# Exploring substitutions in a minibinder for an acetyltransferase

The target is a putative ribosomal-protein-alanine acetyltransferase from Rhodobacterales.

Target sequence: MTTPAALAATHALAFTDQRPWSADEFADLMDQFGVAVIGDAHSFILTRTIAGEAEILTLATAPAHQRKGLARNHLKTLLEQRLDRVFLEVAVNNVPAIALYTAAGFQIIGRRRHYYHLTSGEMVDAQVMAWAPKP

Starting binder: MEIVRVRAKDLSPEELKEYLKMRIMRATKTTPHPNPNRRPYGFYKVEKTEDGLVFIRFYELDDPDNPFSVLIVDLR

The two are predicted to dock like this:
């Protein structure tokens, strides 16, 4: 069973340059309309889906479980749902995640300047990416 | 610029309310937000037409004259 605390632990291991999300923050999100987890505490996607449109809120794989295709498989599971669009934001310096999303058919649709505050004090842009099924 | 159309009659009232909230949260990123590492980013403007369309235009704070996305809600 996947718990907010387990998700928070994995998130903290996966995102070392940002303030990790707390277990309470995950609990709050998981109680919101349309929010679901794909995967488990070792590797997961947290999504919000409403009216056929999904937003990837975060995607995390614990370092011990990386490079095994888990994130790619979970993303495939999401995209196999009957969705009209999937939307996400990702730090421009998160090259592995951008590559993952691009390989799955996401396209860059925008950029948000100085969007993320890193723990170093640095601010980084976000890439805005979207996916839609082929006609 | 992204243009998205949704027909209100295809959604329950709860779905429509939650969808609009999601789009506004995505565009404005007001605090507190689920991702605490984000800053407030934008704003929106609403235009209702007499024939039952609602245009919601989303703007960046740094580019307030040019919307980056438009959501068209068809109430007809």
């Amino acid at each position: 069973m996947t718990t907010p605390a387990a998700l928070a632990a994995t998130h903290a291991l996966a995102f070392t340059d940002q303030r990790p999300w707390s277990a309470d923050e995950f609990a709050d999100l998981m109680d919101q309309f349309g929010v679901a987890v794909i995967g488990d505490a070792h590797s997961f996607i947290l999504t919000r889906t409403i009216a056929g449109e999904a937003e990837i809120l975060t995607l995390a794989t614990a370092p011990a479980h990386q490079r095994k295709g888990l994130a790619r498989n979970h993303l495939k599971t999401l995209l196999e749902q009957r969705l009209d669009r999937v939307f996400l934001e990702v730090a421009v310096n998160n090259v592995p995640a951008i590559a993952l999303y691009t390989a799955a058919g996401f396209q860059i649709i925008g950029r948000r300047r100085h969007y993320y505050h890193l723990t170093s004090g640095e601010m980084v842009d976000a890439q805005v990416m979207a996916w839609a099924p082929k006609p | 610029m992204e243009i998205v159309r949704v027909r209100a009659k295809d959604l329950s009232p709860e779905e429509l309310k939650e969808y609009l909230k999601m789009r506004i949260m995505r565009a404005t990123k007001t605090t507190p937000h689920p991702n605490p590492n984000r800053r407030p980013y934008g704003f929106y403007k609403v235009e209702k037409t007499e024939d039952g369309l609602v245009f919601i235009r989303f703007y960046e704070l740094d580019d307030p004259d040019n919307p980056f996305s438009v959501l068209i809600v068809d109430l007809r």

All structures and binding effects here are computed predictions, untested by experiment.

## Round 1: p.Arg26Gln

Does p.Arg26Gln improve binding to the target?

Prediction: No, it makes binding far worse. Arg26, in the binder's first helix, forms salt bridges with target Glu53 and Glu55, rests against Phe87 and makes a backbone hydrogen bond with Arg112. Neutral glutamine yields no reliable complex, plausibly because it cannot form those bridges. The parent sequence, meaning the best design so far, changes only when a round improves on it.

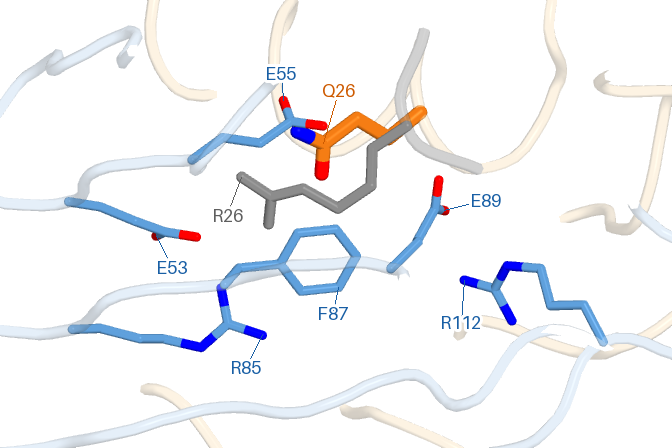
Binder p.Arg26Gln near target Glu53, Glu55 and Phe87, with the old side chain gray, the new one orange and target residues blue. Here and below, any dashes link polar atoms that lie close in one sampled model; a bond that most other predictions lack is treated as absent in the text.

## Round 2: p.Glu2Gln/p.Ala27Asp/p.Tyr41Lys

Does this trio reduce the binder's affinity?

Prediction: No, modeled affinity seems steady. Gln2 trades a salt bridge with target Arg85 for packing against Phe87 and Ile109. Asp27 gains a bridge to target Arg112, while Lys41 loses tyrosine's contacts with target Arg111, Arg112 and Tyr115. Gains and losses may cancel.

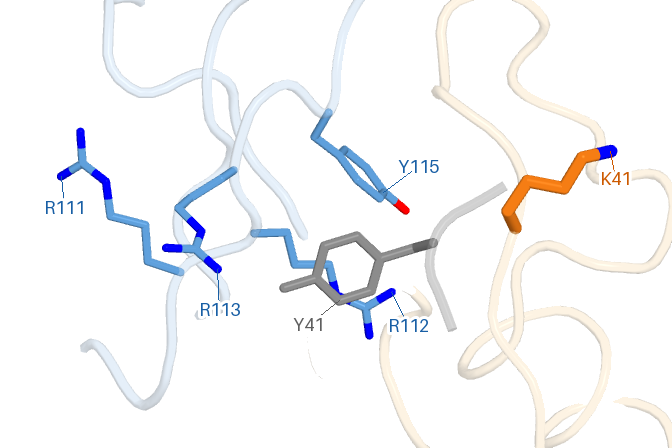
Binder p.Tyr41Lys beside target Arg111, Arg112 and Tyr115.

## Round 3: p.His33Lys

How would binding shift with p.His33Lys?

Prediction: It would probably not shift. The binder's loop histidine has no lasting partner. Lysine adds a backbone hydrogen bond with target Arg19, but binder Tyr41 loses its bond to the target's Arg111 backbone.

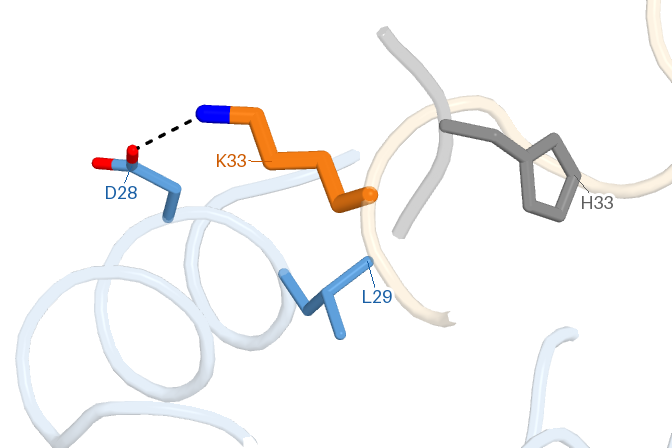
Binder p.His33Lys with target Asp28 and Leu29.

## Round 4: p.Glu18Thr/p.Arg26Lys/p.Arg39Met

Do these substitutions improve binding?

Prediction: No, they make it much worse. In the parent sequence, Glu18 lies against target Phe33 and Ile50, Arg26 pairs with target glutamates, and Arg39 hydrogen-bonds to the target backbone from Arg113 to Tyr115. The variant cannot be placed reliably, and no single substitution can be blamed.

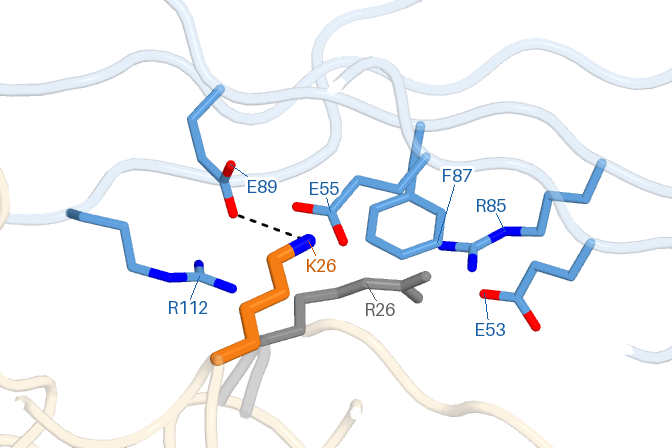
Binder p.Arg26Lys near target Glu53, Glu55 and Phe87.

## Round 5: p.Arg23Phe/p.Arg39Gln/p.Glu60Phe

Does this combination reduce affinity?

Prediction: Yes, computed affinity falls sharply. Binder Arg23 and Glu60 only graze target Glu53 and Arg111, respectively, whereas Arg39 bonds to the target backbone. Disturbing those bonds could explain why no convincing complex emerges, but so could swapping two peripheral charges for bulky rings.

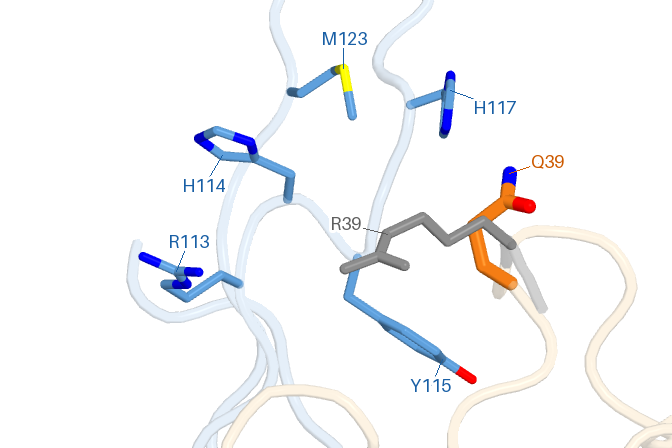
Binder p.Arg39Gln beside target Arg113, His114 and Tyr115.

## Round 6: p.Glu18Asp

How would binding shift if the binder took on p.Glu18Asp?

Prediction: It would likely weaken greatly. Aspartate keeps the charge but shortens the helix side chain that meets target Phe33 and Ile50. The binder's placement becomes uncertain, a larger effect than these contacts explain.

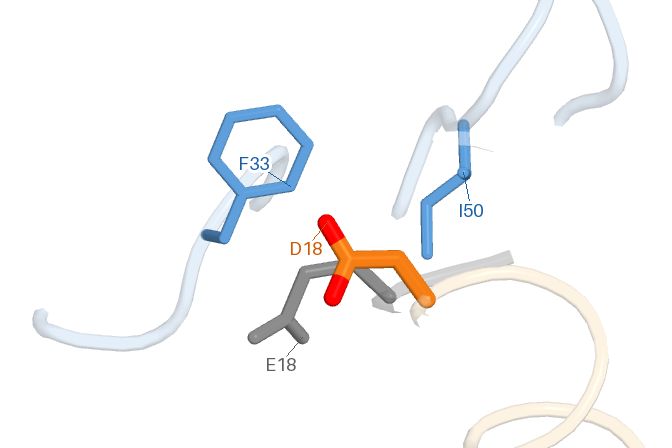
Binder p.Glu18Asp with target Phe33 and Ile50.

## Round 7: p.Lys29Gly

Does p.Lys29Gly improve binding?

Prediction: Yes, modeled binding improves. Lys29, in the loop after the binder's helix, only brushes target Glu89, Arg112 and Tyr115. Glycine makes no lasting contact, and binder Tyr41 loses its bond to target Arg111, so contacts do not explain the gain. Glycine may let the loop turn more easily. It joins the parent sequence.

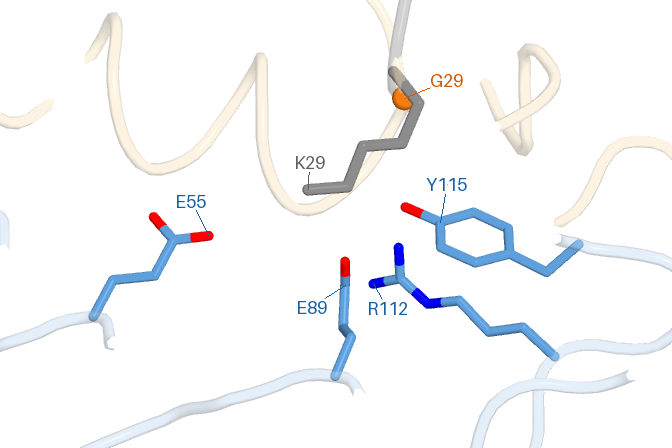
Binder p.Lys29Gly near target Glu89, Arg112 and Tyr115.

## Round 8: p.Glu18Trp

Does p.Glu18Trp reduce affinity?

Prediction: No, affinity is expected to hold steady. Tryptophan still lies against target Phe33 and exchanges Ile50 for Gln32. This binder position apparently needs no negative charge, yet gains nothing from a large ring.

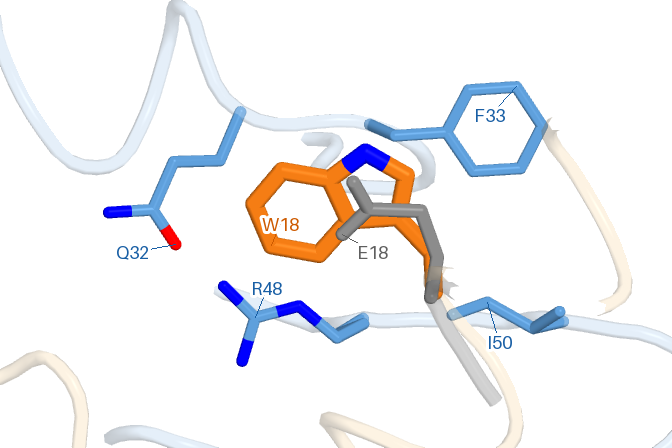
Binder p.Glu18Trp beside target Gln32, Phe33 and Ile50.

## Round 9: p.Leu11Val/p.Arg26Lys/p.Arg39Phe

How would binding respond to these substitutions?

Prediction: It would likely weaken drastically. No dependable complex is found. Valine shortens the side chain touching target Ala51, lysine lacks arginine's broad charged tip for target Glu53, and phenylalanine's ring cannot hydrogen-bond to the target's Arg113 and His114 backbone. Any of these could contribute.

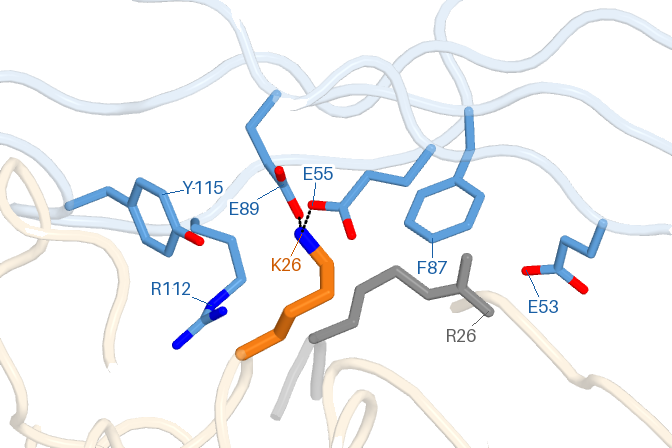
Binder p.Arg26Lys with target Glu53, Phe87 and Arg112.

## Round 10: p.Met22Glu

Does p.Met22Glu improve binding?

Prediction: No, it makes binding far worse. From the binder's helix, Met22 nestles against target Arg48, Ile50 and Glu53. Glutamate leaves no credible bound arrangement, probably because a negative charge sits poorly beside greasy Ile50 and acidic Glu53.

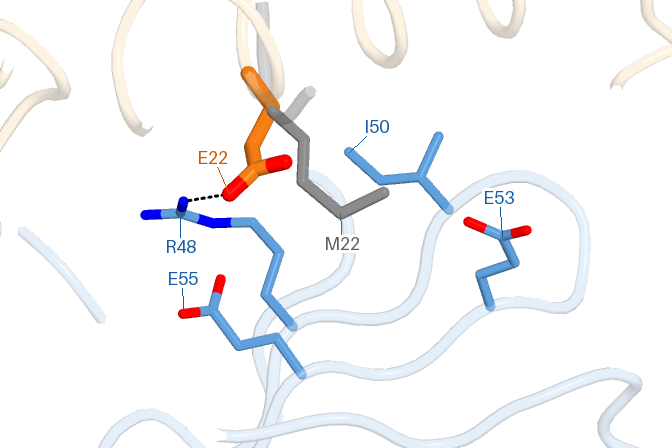
Binder p.Met22Glu among target Arg48, Ile50 and Glu53.

## Round 11: p.Tyr19Leu/p.Arg26Lys/p.Asn37Gln

Does this set reduce affinity?

Prediction: Yes, modeled affinity drops steeply. Binder Tyr19 covers target Ile50 and Ala51 and hydrogen-bonds to Glu53, which leucine's side chain cannot do. Binder Asn37 bonds to the backbone of target Arg19 and His117. The variant has no trustworthy placement, like every design carrying Lys26, though that substitution is never tested alone.

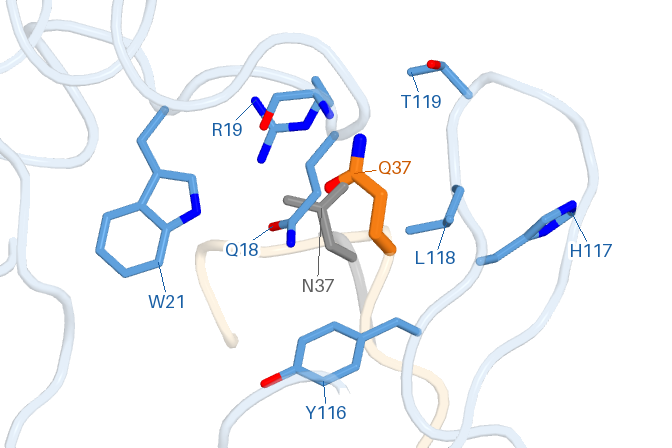
Binder p.Asn37Gln near target Arg19, Trp21 and His117.

## Round 12: p.Arg26Pro/p.Tyr41Leu

How would binding shift with this pair?

Prediction: It would likely weaken severely. Proline removes the salt bridge to target Glu53 and may distort the binder's helix, while leucine replaces the ring lying against target Arg112 and Tyr115. The complex is too uncertain to show new contacts.

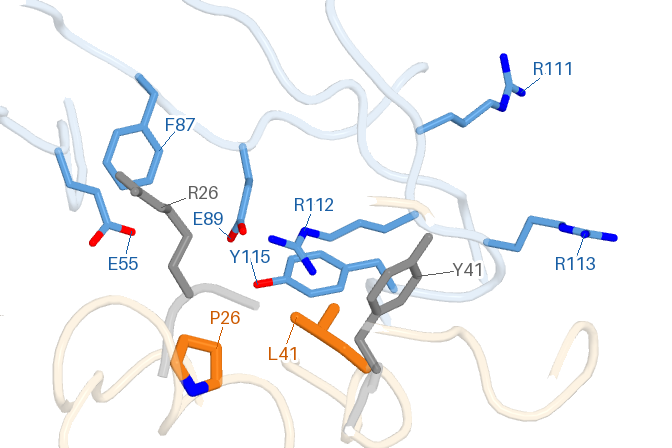
Binder p.Arg26Pro/p.Tyr41Leu with target Phe87, Arg112 and Tyr115.

## Round 13: p.Glu15Lys/p.Met25Gln

Does this pair improve binding?

Prediction: No, it's roughly neutral. Along the binder's helix, Lys15 loosens contact with target Phe33, while Gln25 turns a glancing contact with target Arg48 into a hydrogen bond. The effects may offset each other.

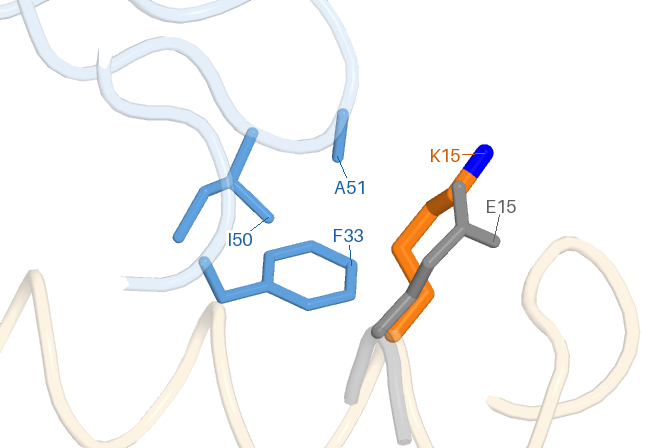
Binder p.Glu15Lys near target Phe33, Ile50 and Ala51.

## Round 14: p.Pro32Ile/p.His33Lys

Do these substitutions reduce affinity?

Prediction: No, computed affinity seems to increase. Two previously unengaged binder loop positions now reach the target. Ile32 meets target Leu29, Gln32, Arg48 and Leu57, while Lys33 lies along target Trp21 and Leu57 and forms a salt bridge with Glu89. Farther along the loop, Asn37 and Tyr41 gain bonds to the target backbone and Arg39 loses one.

Lys33 alone is neutral in round 3, so replacing rigid proline, perhaps helped by Gly29, may let it reach this site. Both substitutions enter the parent sequence.

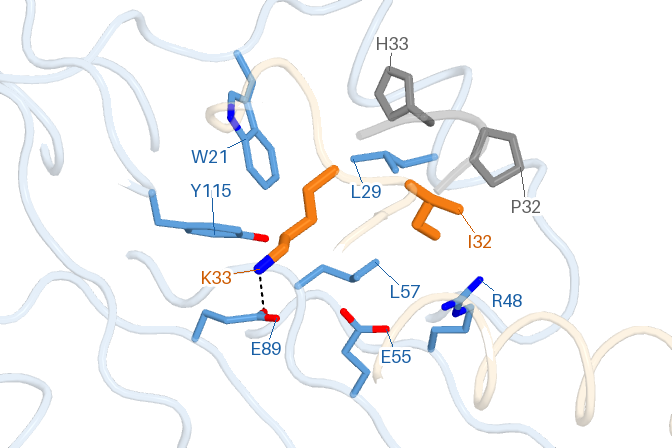
Binder p.Pro32Ile/p.His33Lys near target Trp21, Arg48, Leu57 and Glu89, with the old binder overlaid on the new pose.

## Round 15: p.Glu18Asn/p.Ile32Asp/p.Asn37Ser

How would binding shift with this trio?

Prediction: It would probably strengthen. Asp32 exchanges isoleucine's packing for a salt bridge with target Arg48, and Asn18 stays against target Phe33. The smaller Ser37 gives up target His114 and His117 but keeps its packing and backbone hydrogen bond with Tyr115. The new charge pair may help, though its effect is not isolated. All three are carried forward.

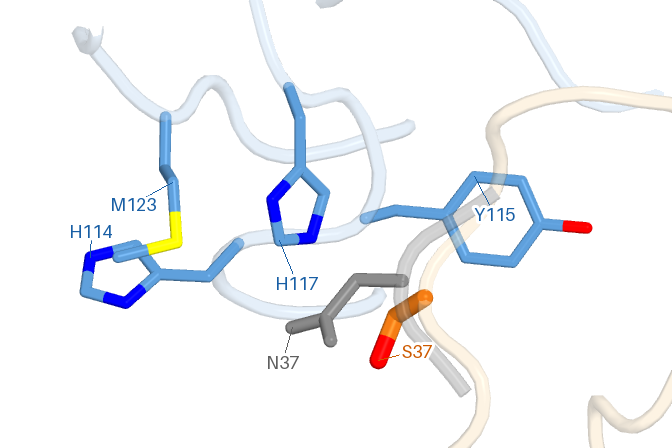
Binder p.Asn37Ser beside target His114, Tyr115 and His117.

## Round 16: p.Pro36Leu/p.Ser37Phe

Does this pair improve binding?

Prediction: No, it makes binding worse. Leu36 touches target Tyr116 as well as Tyr115. Phe37 keeps the backbone bond but moves its packing from target Tyr115 to His117. The contacts show no obvious cause; the loop may prefer proline's rigidity or a smaller, polar neighbor.

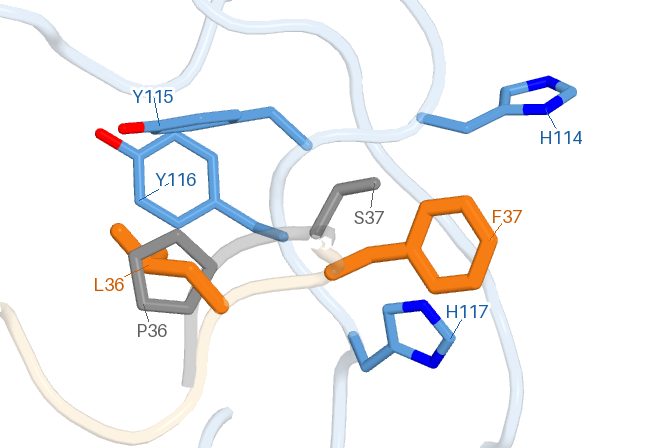
Binder p.Pro36Leu/p.Ser37Phe with target Tyr115, Tyr116 and His117.

## Round 17: p.Asn35Phe

Does p.Asn35Phe reduce affinity?

Prediction: Yes, modeled affinity seems to decrease. Binder Asn35 hydrogen-bonds to both the backbone and side chain of target Arg19. Phenylalanine leans on target Tyr115 instead, apparently a poor exchange for those polar bonds.

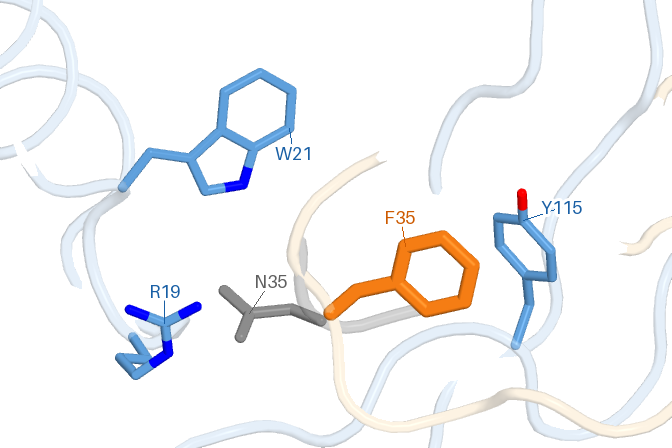
Binder p.Asn35Phe near target Arg19, Trp21 and Tyr115.

## Round 18: p.Thr31Tyr/p.Asp32Gly/p.Tyr41Phe

How would binding respond to this combination?

Prediction: It would likely weaken greatly. Gly32 loses the salt bridge to target Arg48. Phe41, lacking tyrosine's hydroxyl, keeps target Arg112 but loses Tyr115 and the bond to the Arg113 backbone. Binder Asn35 also loses its bonds to target Arg19. New contacts, including binder Tyr31 against target Arg48, apparently cannot compensate.

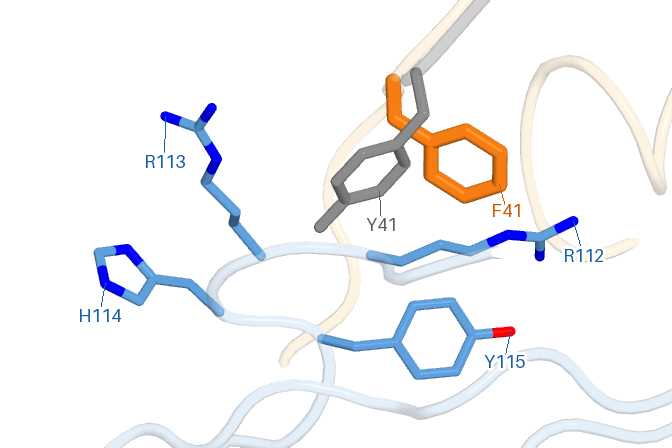
Binder p.Tyr41Phe beside target Arg112, Arg113 and Tyr115.

## Round 19: p.Thr31Tyr/p.Arg39Ser

Do these substitutions improve binding?

Prediction: No, they make it far worse. Tyr31, like threonine, only skims target Tyr115, while short Ser39 loses the bond to the target's Arg113 backbone. Binder Asn35 again loses its bonds to target Arg19, hinting that bulky Tyr31 may disturb the loop, though neither substitution is tested alone.

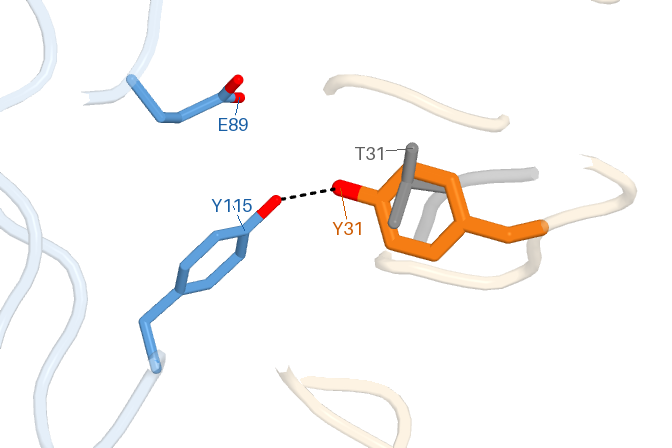
Binder p.Thr31Tyr with target Glu89 and Tyr115.

## The final design: p.Glu18Asn/p.Lys29Gly/p.Pro32Asp/p.His33Lys/p.Asn37Ser

The best design comes from round 15. It has a confidently modeled interface and is predicted to bind far better than the starting binder.

Final sequence: MEIVRVRAKDLSPEELKNYLKMRIMRATGTTDKPNPSRRPYGFYKVEKTEDGLVFIRFYELDDPDNPFSVLIVDLR

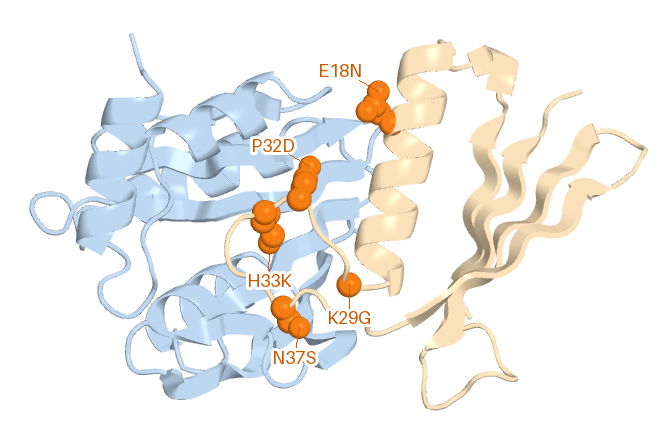
The final complex, with the target pale blue, the binder pale orange and side chains that differ from the start as orange spheres.

## What this target wants from a binder

On the binder's helix, the predictions favor arginine at 26, reaching target Glu53 and Phe87, and hydrophobic methionine at 22, beside target Ile50. Tyr19 also bonds to target Glu53, though its importance is not isolated. Position 18, against target Phe33, accepts glutamate, tryptophan or asparagine.

In the binder's loop, they favor glycine at 29, aspartate at 32 for target Arg48, lysine at 33 for target Glu89, and hydrogen-bonding asparagine at 35 for target Arg19. Binder Pro36, Ser37, Arg39 and Tyr41 follow the target stretch from Arg112 to Tyr115, partly through bonds to its backbone. Apart from Gly29 and Asn35, these loop preferences rest on combined substitutions.

The predictions argue against replacing binder Arg26, or placing glutamate at 22, aspartate at 18 or phenylalanine at 35. More tentatively, they disfavor removing Arg39 or adding bulk at 31, 36 and 37, even where it creates new contacts.